The target is an autophagy-related protein from Paramecium, and the binder is a 124-residue nanobody.

Target sequence: MNAQTKSSFKERHTLEERIKLYQTKQLAYPSKILIILEQFIDSSSTSQLQQQHIIKRCAADPEQLMVTFEGDISLLFKKKIPKAQHISLFFFINNVLPQKDQTMGQLQKKMQDQEDGFLYIQVKSLETLGSL

Starting nanobody: EVQVVESGGGLVQPGGSLRLSCAASGFTFSNPPGEFAWYRQAPGNQHERVAIIAISGITLYRDSVKGRFTISRDNAKNTGYLQMNSLKSEDTAVYYCATSSPVFLGGPPSYRYWGQGTQVTVSS

Co-folded model of the target and the binder:
């Protein structure tokens, strides 16, 4: 077994490490929503892309709507992976699709992790959903 | 310096139309404006969201304006628009445009930028 089979953020960090990270980032960005974005890339679509648990951290404005956050992330995928222009992305929080008109602040209040405080968002492609 | 400037407000009679513009400057080609959003505030009320257009082109509207207002954007000009038709007295408010830098992974937080507002008055 190696570290790559422990691919999620919670698998890579103890609770104490996650709490400390949240608190450090909250001090740096006290008015922002702290997000752990986890994405799965379907390896069946390209030889470069394998199913991976890519973890990114970002800080969003609390008034940003989920729909515009999804747009920002989709634009980033389009820039980094040109073949992704035609791939539909789905955004999950706690295994549900959030309503597009909810703000990041509303989502934090309802769905932030009860132990560490982060808002965990999983990004999945249509192909990734089919292979789960 | 990022700036947001609204224009196109004014006085109209009920049933009339106005087109608001929201010019965003200070963004770069590689970091364009994210969403354009219109908010409004009447005296004594809280700000309320009227319409948003995401960078993806997806739109959302407040229920009370659906079918009457149309939000759009011109990415070549970094400008958002709100076409307001069939105006009613309850649409009277100061209208504010907001835009944000897109959220980028590993970079600074997204910041929201507001204009100064443009008055819309619907009165017979």
């Amino acid at each position: 077994m190696n570290a790559q089979t422990k691919s999620s953020f919670k698998e890579r960090h103890t609770l104490e490490e996650r709490i400390k990270l949240y608190q450090t980032k909250q001090l740096a960005y006290p008015s922002k929503i702290l997000i752990i974005l986890e994405q799965f890339i379907d390896s069946s679509s390209t030889s470069q892309l394998q199913q991976q648990h890519i973890i990114k951290r970002c800080a969003a404005d609390p008034e940003q709507l989920m729909v515009t956050f999804e747009g920002d992330i989709s634009l980033l995928f389009k820039k980094k992976i040109p073949k992704a222009q035609h791939i539909s992305l789905f955004f999950f929080i706690n295994n549900v699709l959030p309503q597009k008109d909810q703000t990041m602040g509303q989502l934090q209040k309802k769905m932030q992790d009860q132990e560490d405080g982060f808002l965990y968002i999983q990004v999945k492609s249509l192909e990734t959903l089919g292979s789960l | 310096e990022v700036q947001v400037v609204e224009s196109g407000g004014g006085l109209v009679q009920p049933g009339g139309s106005l087109r608001l513009s929201c010019a965003a400057s200070g963004f770069t080609f590689s970091n364009p404006p994210g969403e354009f959003a219109w908010y409004r505030q009447a005296p004594g009320n809280q700000h309320e969201r009227v319409a948003i257009i995401a960078i993806s082109g997806i739109t959302l509207y407040r229920d009370s304006v659906k079918g009457r207002f149309t939000i759009s954007r011109d990415n070549a000009k970094n400008t958002g628009y709100l076409q307001m038709n069939s105006l009613k007295s309850e649409d009277t408010a100061v209208y504010y445009c907001a835009t944000s830098s897109p959220v980028f992974l590993g970079g600074p937080p997204s910041y929201r930028y507001w204009g100064q507002g443009t008055q819309v008055t619907v009165s017979s």

The site on the target includes a strand from Lys56 to Ala60, a loop carrying the acidic Asp61 and Glu63, and helical residues between Val67 and Lys79. Tyr29, Lys32 and Asp101 contribute from other loops. Numbering runs sequentially along each chain, with no antibody scheme. All structures and outcomes here come from computational prediction, not from measurement.

## Trial 1: L60A

The starting nanobody is the current lead, and its CDR2 residue Leu60 rests against target Val67 and Asp101. What effect does L60A have on affinity?

Prediction: Affinity decreases, and the change is dropped. The variant has no reliable modelled pose, but alanine is probably too short to supply the packing that leucine provides.

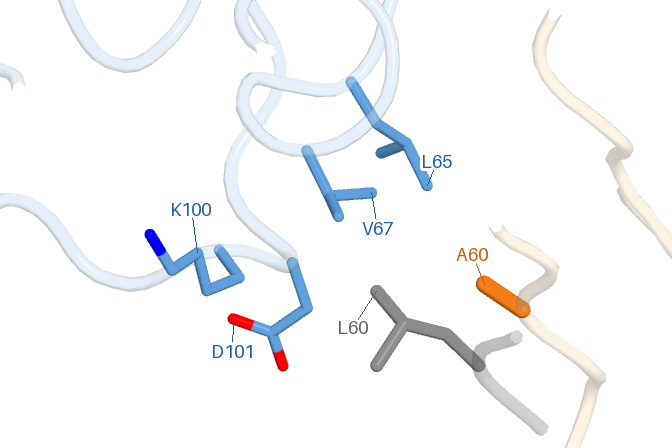
L60A, with the old side chain in gray, the new one in orange, and target Leu65, Val67, Lys100 and Asp101 in blue. Here and below, any dashes link polar atoms that lie close in one sampled model; the description keeps to bonds found in a majority of the models.

## Trial 2: R112Y

In CDR3, binder Arg112 lies against target Asp61 and Glu63, forming a salt bridge with Asp61. Would you expect R112Y to destabilise the complex?

Prediction: Yes, the complex is likely much less stable, so Arg112 stays. The variant cannot be placed with confidence. A neutral aromatic ring plausibly suits this acidic patch less well than a flexible, positive side chain.

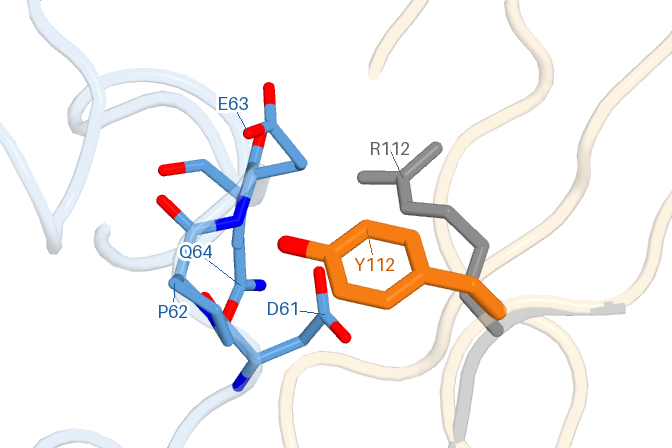
R112Y, overlaid on the earlier pose beside target Asp61, Pro62, Glu63 and Gln64.

## Trial 3: E35V

Binder Glu35, in CDR1, contacts target Thr68. How would you characterise the impact of E35V on the bound state?

Prediction: The bound state is strongly destabilised, and the change is rejected. No dependable pose emerges. Valine, branched and unable to hydrogen-bond through its side chain, may be a poor partner for the threonine hydroxyl.

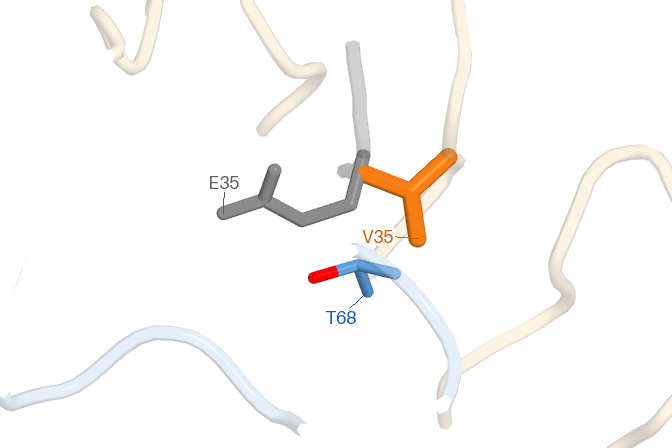
E35V beside target Thr68.

## Trial 4: G34S

Binder Gly34, also in CDR1, only grazes target Asp72. Does G34S strengthen binding?

Prediction: Yes, binding strengthens, and this variant becomes the current lead. Ser34 hydrogen-bonds to target Asp72, while binder Ser110 gains a hydrogen bond to the backbone of target Asp61. A small hydroxyl group seems able to reach the carboxylate of Asp72 without crowding it.

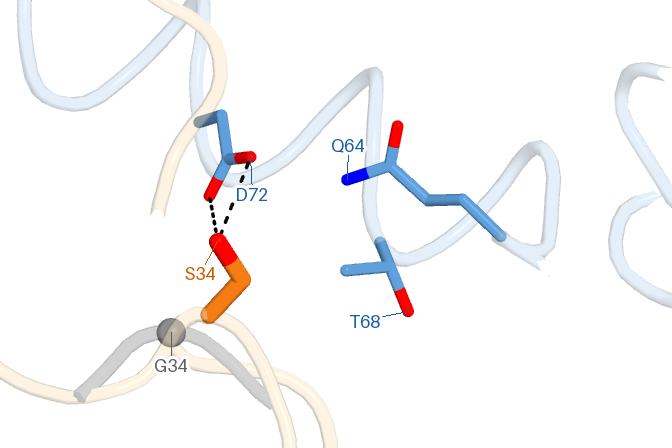
G34S with target Gln64, Thr68 and Asp72.

## Trial 5: S30Y

The backbone of binder Ser30, in CDR1, hydrogen-bonds to target Lys79. Would S30Y make the binder better?

Prediction: Probably not; it looks about the same, and Ser30 stays. Tyr30 just brushes Lys79, and binder Glu35 loses a hydrogen bond to target Thr68. Neither hydrogen bond appears decisive here.

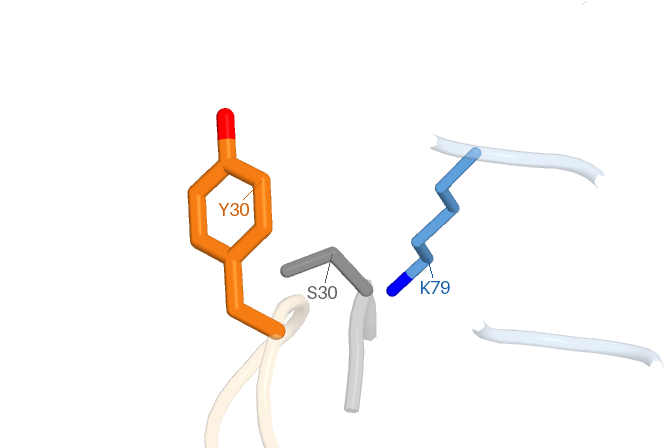
S30Y near target Lys79, with the old binder overlaid on the new pose.

## Trial 6: I55H, L60W, P109I and Y111E

In the current lead's CDR2, Ile55 contacts target Gly71 and Leu60 contacts target Asp101. In CDR3, Pro109 sits against target Tyr29, Lys32 and Ala59, and binder Tyr111 also meets Lys32. How do I55H, L60W, P109I and Y111E together affect affinity?

Prediction: Affinity decreases, and none is kept. His55 now meets target Leu75, Trp60 meets target Leu65, Ile109 keeps proline's partners, and Glu111 forms a salt bridge with target Lys32. Binder Arg49 and Arg112 gain salt bridges to target Glu63 and Asp61, respectively. However, Arg49 leaves target Leu65, and binder Ser110 loses its bond to the Asp61 backbone. The added charge pairs apparently fail to offset the other rearrangements, though no single change can be blamed.

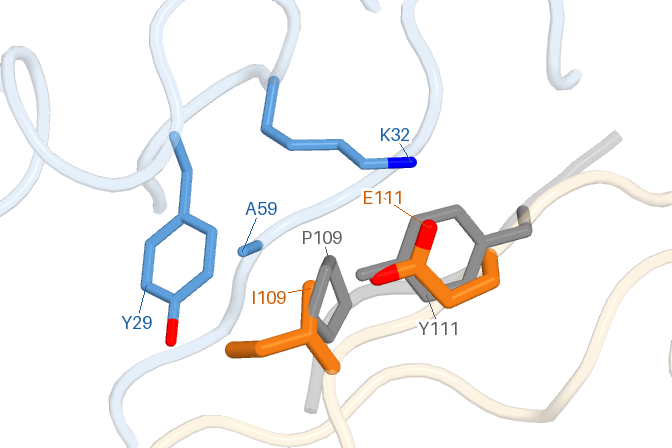
P109I and Y111E with target Tyr29, Lys32 and Ala59.

## Trial 7: S34H

Binder Ser34 hydrogen-bonds to target Asp72. Would you expect S34H to destabilise the complex?

Prediction: Yes, probably severely, so Ser34 remains. The variant's position on the target is uncertain. Histidine can also form hydrogen bonds, but glycine and serine both fare better, which suggests that space is tight.

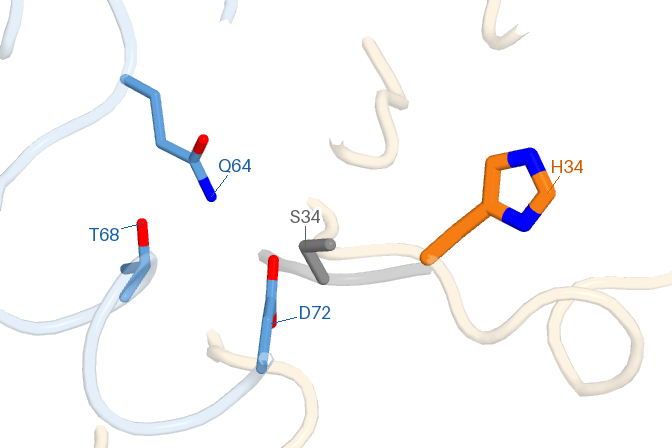
S34H with target Gln64, Thr68 and Asp72.

## Trial 8: P109F

Binder Pro109 nestles against target Tyr29, Lys32 and Ala59. What does P109F do to the bound state?

Prediction: The bound state is greatly destabilised, and proline is retained. There is no trustworthy pose to inspect. Since isoleucine preserves the local contacts in trial 6, phenylalanine's bulk may matter more than the loss of proline's rigidity.

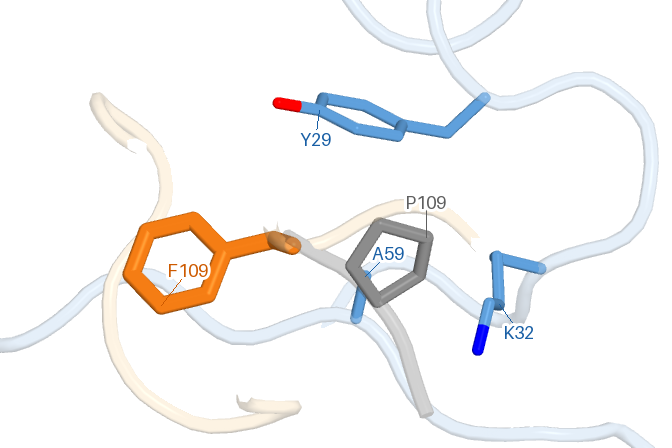
P109F with target Tyr29, Lys32 and Ala59.

## Trial 9: A54L

Ala54, in the current lead's CDR2, rests on target Val67. Does A54L strengthen binding?

Prediction: No, binding gets much weaker, and Ala54 stays. The variant finds no convincing placement. Although leucine is hydrophobic, it probably needs more room than the target helix leaves here.

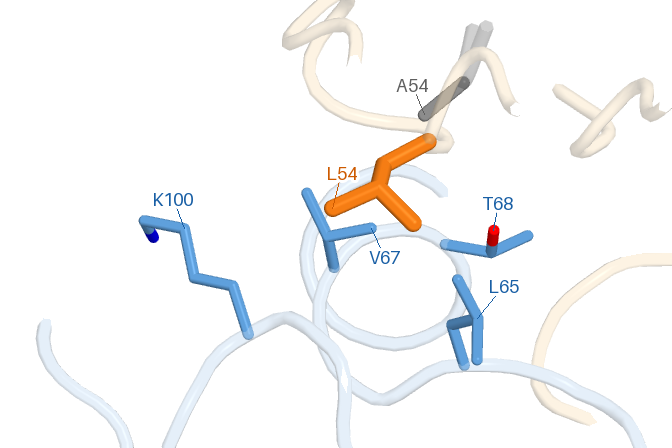
A54L, overlaid on the earlier pose near target Leu65, Val67, Thr68 and Lys100.

## Trial 10: F104R

Binder Phe104, in CDR3, makes only glancing contact with target Arg57 and Cys58. Would F104R make the binder better?

Prediction: Probably, yes, and the change joins the current lead. Arg104 touches the same two residues just as lightly, so the contacts do not explain the gain.

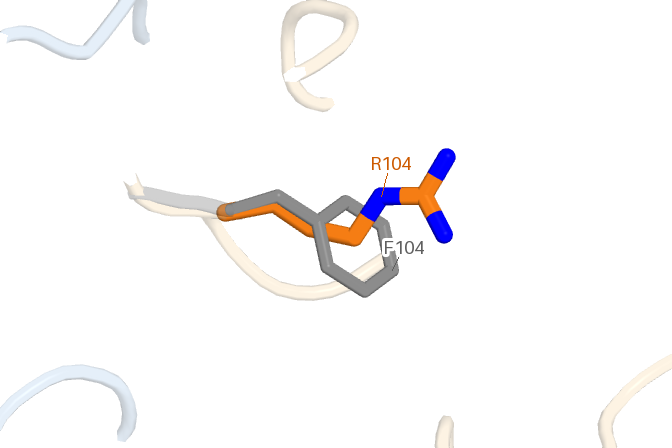
F104R, with no target residue near enough to be drawn.

## Trial 11: S100L, S101T, V103I and Y111Q

In CDR3, Ser100 and Ser101 have no consistent target contact. Binder Val103 lies against target Cys58, Phe69 and Asp72, with a backbone hydrogen bond to Asp72, while binder Tyr111 leans on target Lys32. What is the combined effect of S100L, S101T, V103I and Y111Q on affinity?

Prediction: Affinity increases, and all four changes are carried forward. Leu100 reaches target Asp61 and Gln64. Ile103 keeps valine's interactions and adds target Ala60, Gln64 and Ile73. Thr101 still has no steady partner, and Gln111 only skims Lys32. Binder Arg112 regains its salt bridge with target Asp61 but stops resting on Glu63. Fuller packing at binder positions 100 and 103 is a plausible cause, although neither change is tested alone.

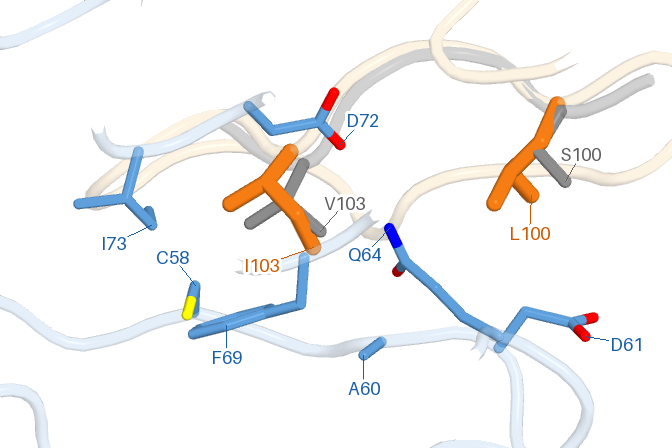
V103I and S100L with target Cys58, Ala60, Asp61, Gln64, Phe69, Asp72 and Ile73.

## Trial 12: L105F

Binder Leu105, in CDR3, contacts target Lys56, Cys58 and Leu76. Would you expect L105F to destabilise the complex?

Prediction: No, stability likely stays about the same, and the current lead keeps leucine. Phe105 retains target Lys56 and Leu76 while trading Cys58 for Leu37 and Ile73. This largely hydrophobic patch seems to accept either side chain.

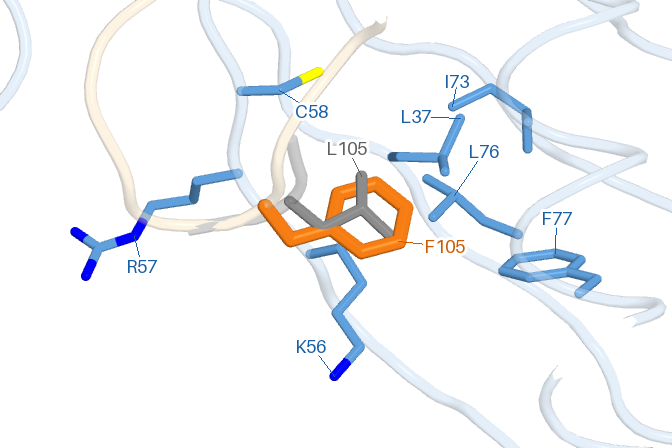
L105F among target residues including Leu37, Lys56, Cys58, Ile73 and Leu76.

## Trial 13: I52H, P102K, S110Y and R112Y

Ile52, in CDR2, contacts target Leu65. In CDR3, Pro102 grazes target Asp72, and Arg112 forms a salt bridge with target Asp61. Binder Ser110 hydrogen-bonds through its backbone to target Lys32 and Ala59, and through its side chain to the Asp61 backbone. How would you characterise the joint impact of I52H, P102K, S110Y and R112Y on the bound state?

Prediction: The bound state is heavily destabilised, and the set is discarded. The modelled pose is unreliable. R112Y is already damaging alone in trial 2 and may contribute here, but the roles of the other changes cannot be separated.

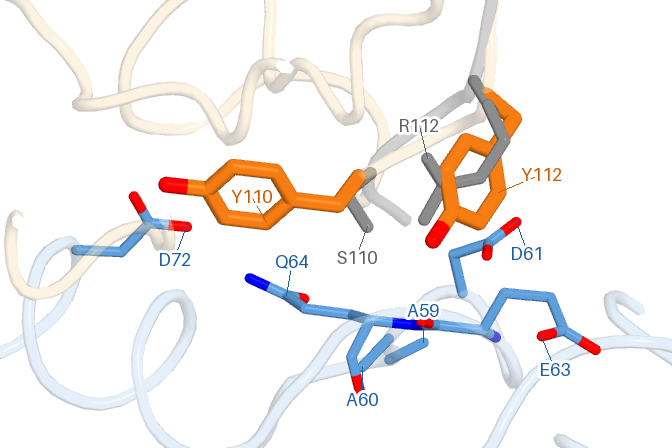
S110Y and R112Y, overlaid on the earlier pose near target Ala59, Ala60, Asp61, Glu63, Gln64 and Asp72.

## Trial 14: Q111R

Binder Gln111 lightly touches target Lys32. Does Q111R strengthen binding?

Prediction: No, binding stays about the same, so Gln111 remains. Arg111 is similarly marginal in its contact with Lys32, perhaps leaving the two positive charges room to avoid each other.

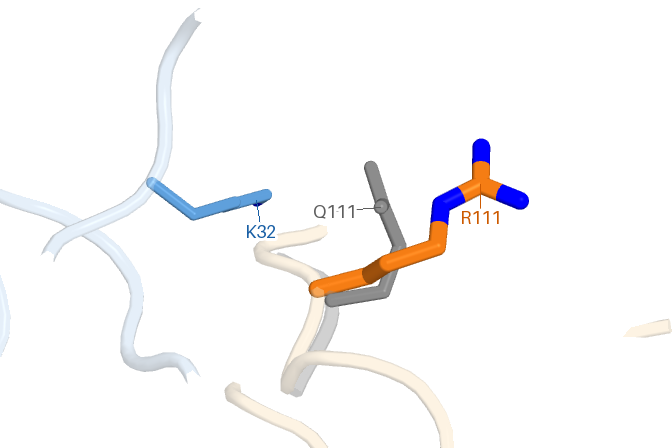
Q111R beside target Lys32.

## Trial 15: E35D and L100H

Binder Glu35 rests against target Thr68 and hydrogen-bonds to it, while binder Leu100 contacts target Asp61 and Gln64. Would E35D and L100H together make the binder better?

Prediction: Probably, yes, and both are kept. Asp35 still contacts Thr68, without the hydrogen bond. His100 keeps leucine's partners and adds a hydrogen bond to Asp61. Binder Ser110 gains a backbone-to-backbone hydrogen bond with target Asp61 and a side-chain bond to Gln64. Binder Gln111 now hydrogen-bonds to target Lys32, while binder Arg112 loses its salt bridge. The richer polar network may outweigh the losses, but the credit belongs to the pair.

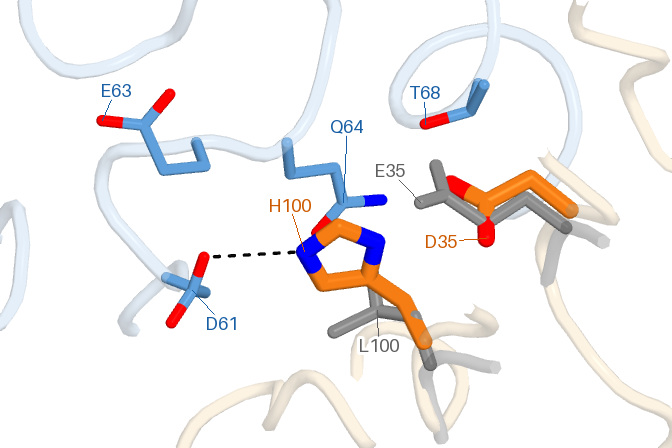
L100H and E35D with target Asp61, Glu63, Gln64 and Thr68.

## The resulting design

The best design overall comes from trial 15 and carries G34S, E35D, S100H, S101T, V103I, F104R and Y111Q relative to the start. It is predicted to be far better than the starting nanobody, with a confidently modelled interface.

Final sequence: EVQVVESGGGLVQPGGSLRLSCAASGFTFSNPPSDFAWYRQAPGNQHERVAIIAISGITLYRDSVKGRFTISRDNAKNTGYLQMNSLKSEDTAVYYCATHTPIRLGGPPSQRYWGQGTQVTVSS

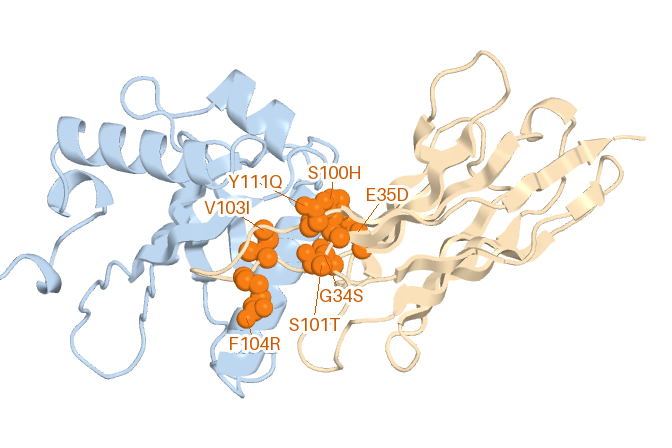
The final complex, with the target in pale blue, the binder in pale orange and side chains that differ from the start as orange spheres.

## What this target wants from a binder

The predictions favour a CDR3 that combines backbone pairing with hydrophobic packing. Binder Gly106 and Ser110 bond to the target backbone at Arg57, Ala59 and Asp61, while isoleucine at binder position 103, leucine or phenylalanine at 105 and proline at 109 supply the packing. Beside the target's acidic loop, the best design has binder His100 and Arg112, although His100, like Ile103, is tested only alongside other changes. Arginine is favoured over phenylalanine at 104 for reasons that remain unclear.

In CDR1, the predictions favour a small hydrogen-bond donor at 34, facing target Asp72, and an acidic residue at 35, beside target Thr68. In CDR2, they favour a small side chain at 54 and leucine at 60.

They argue against bulky replacements at binder positions 34, 54 and 109, valine at 35, alanine at 60 and tyrosine at 112. Extra salt bridges do not guarantee a better prediction, and the favoured designs appear to match both the size and the polarity of each side chain to its surroundings.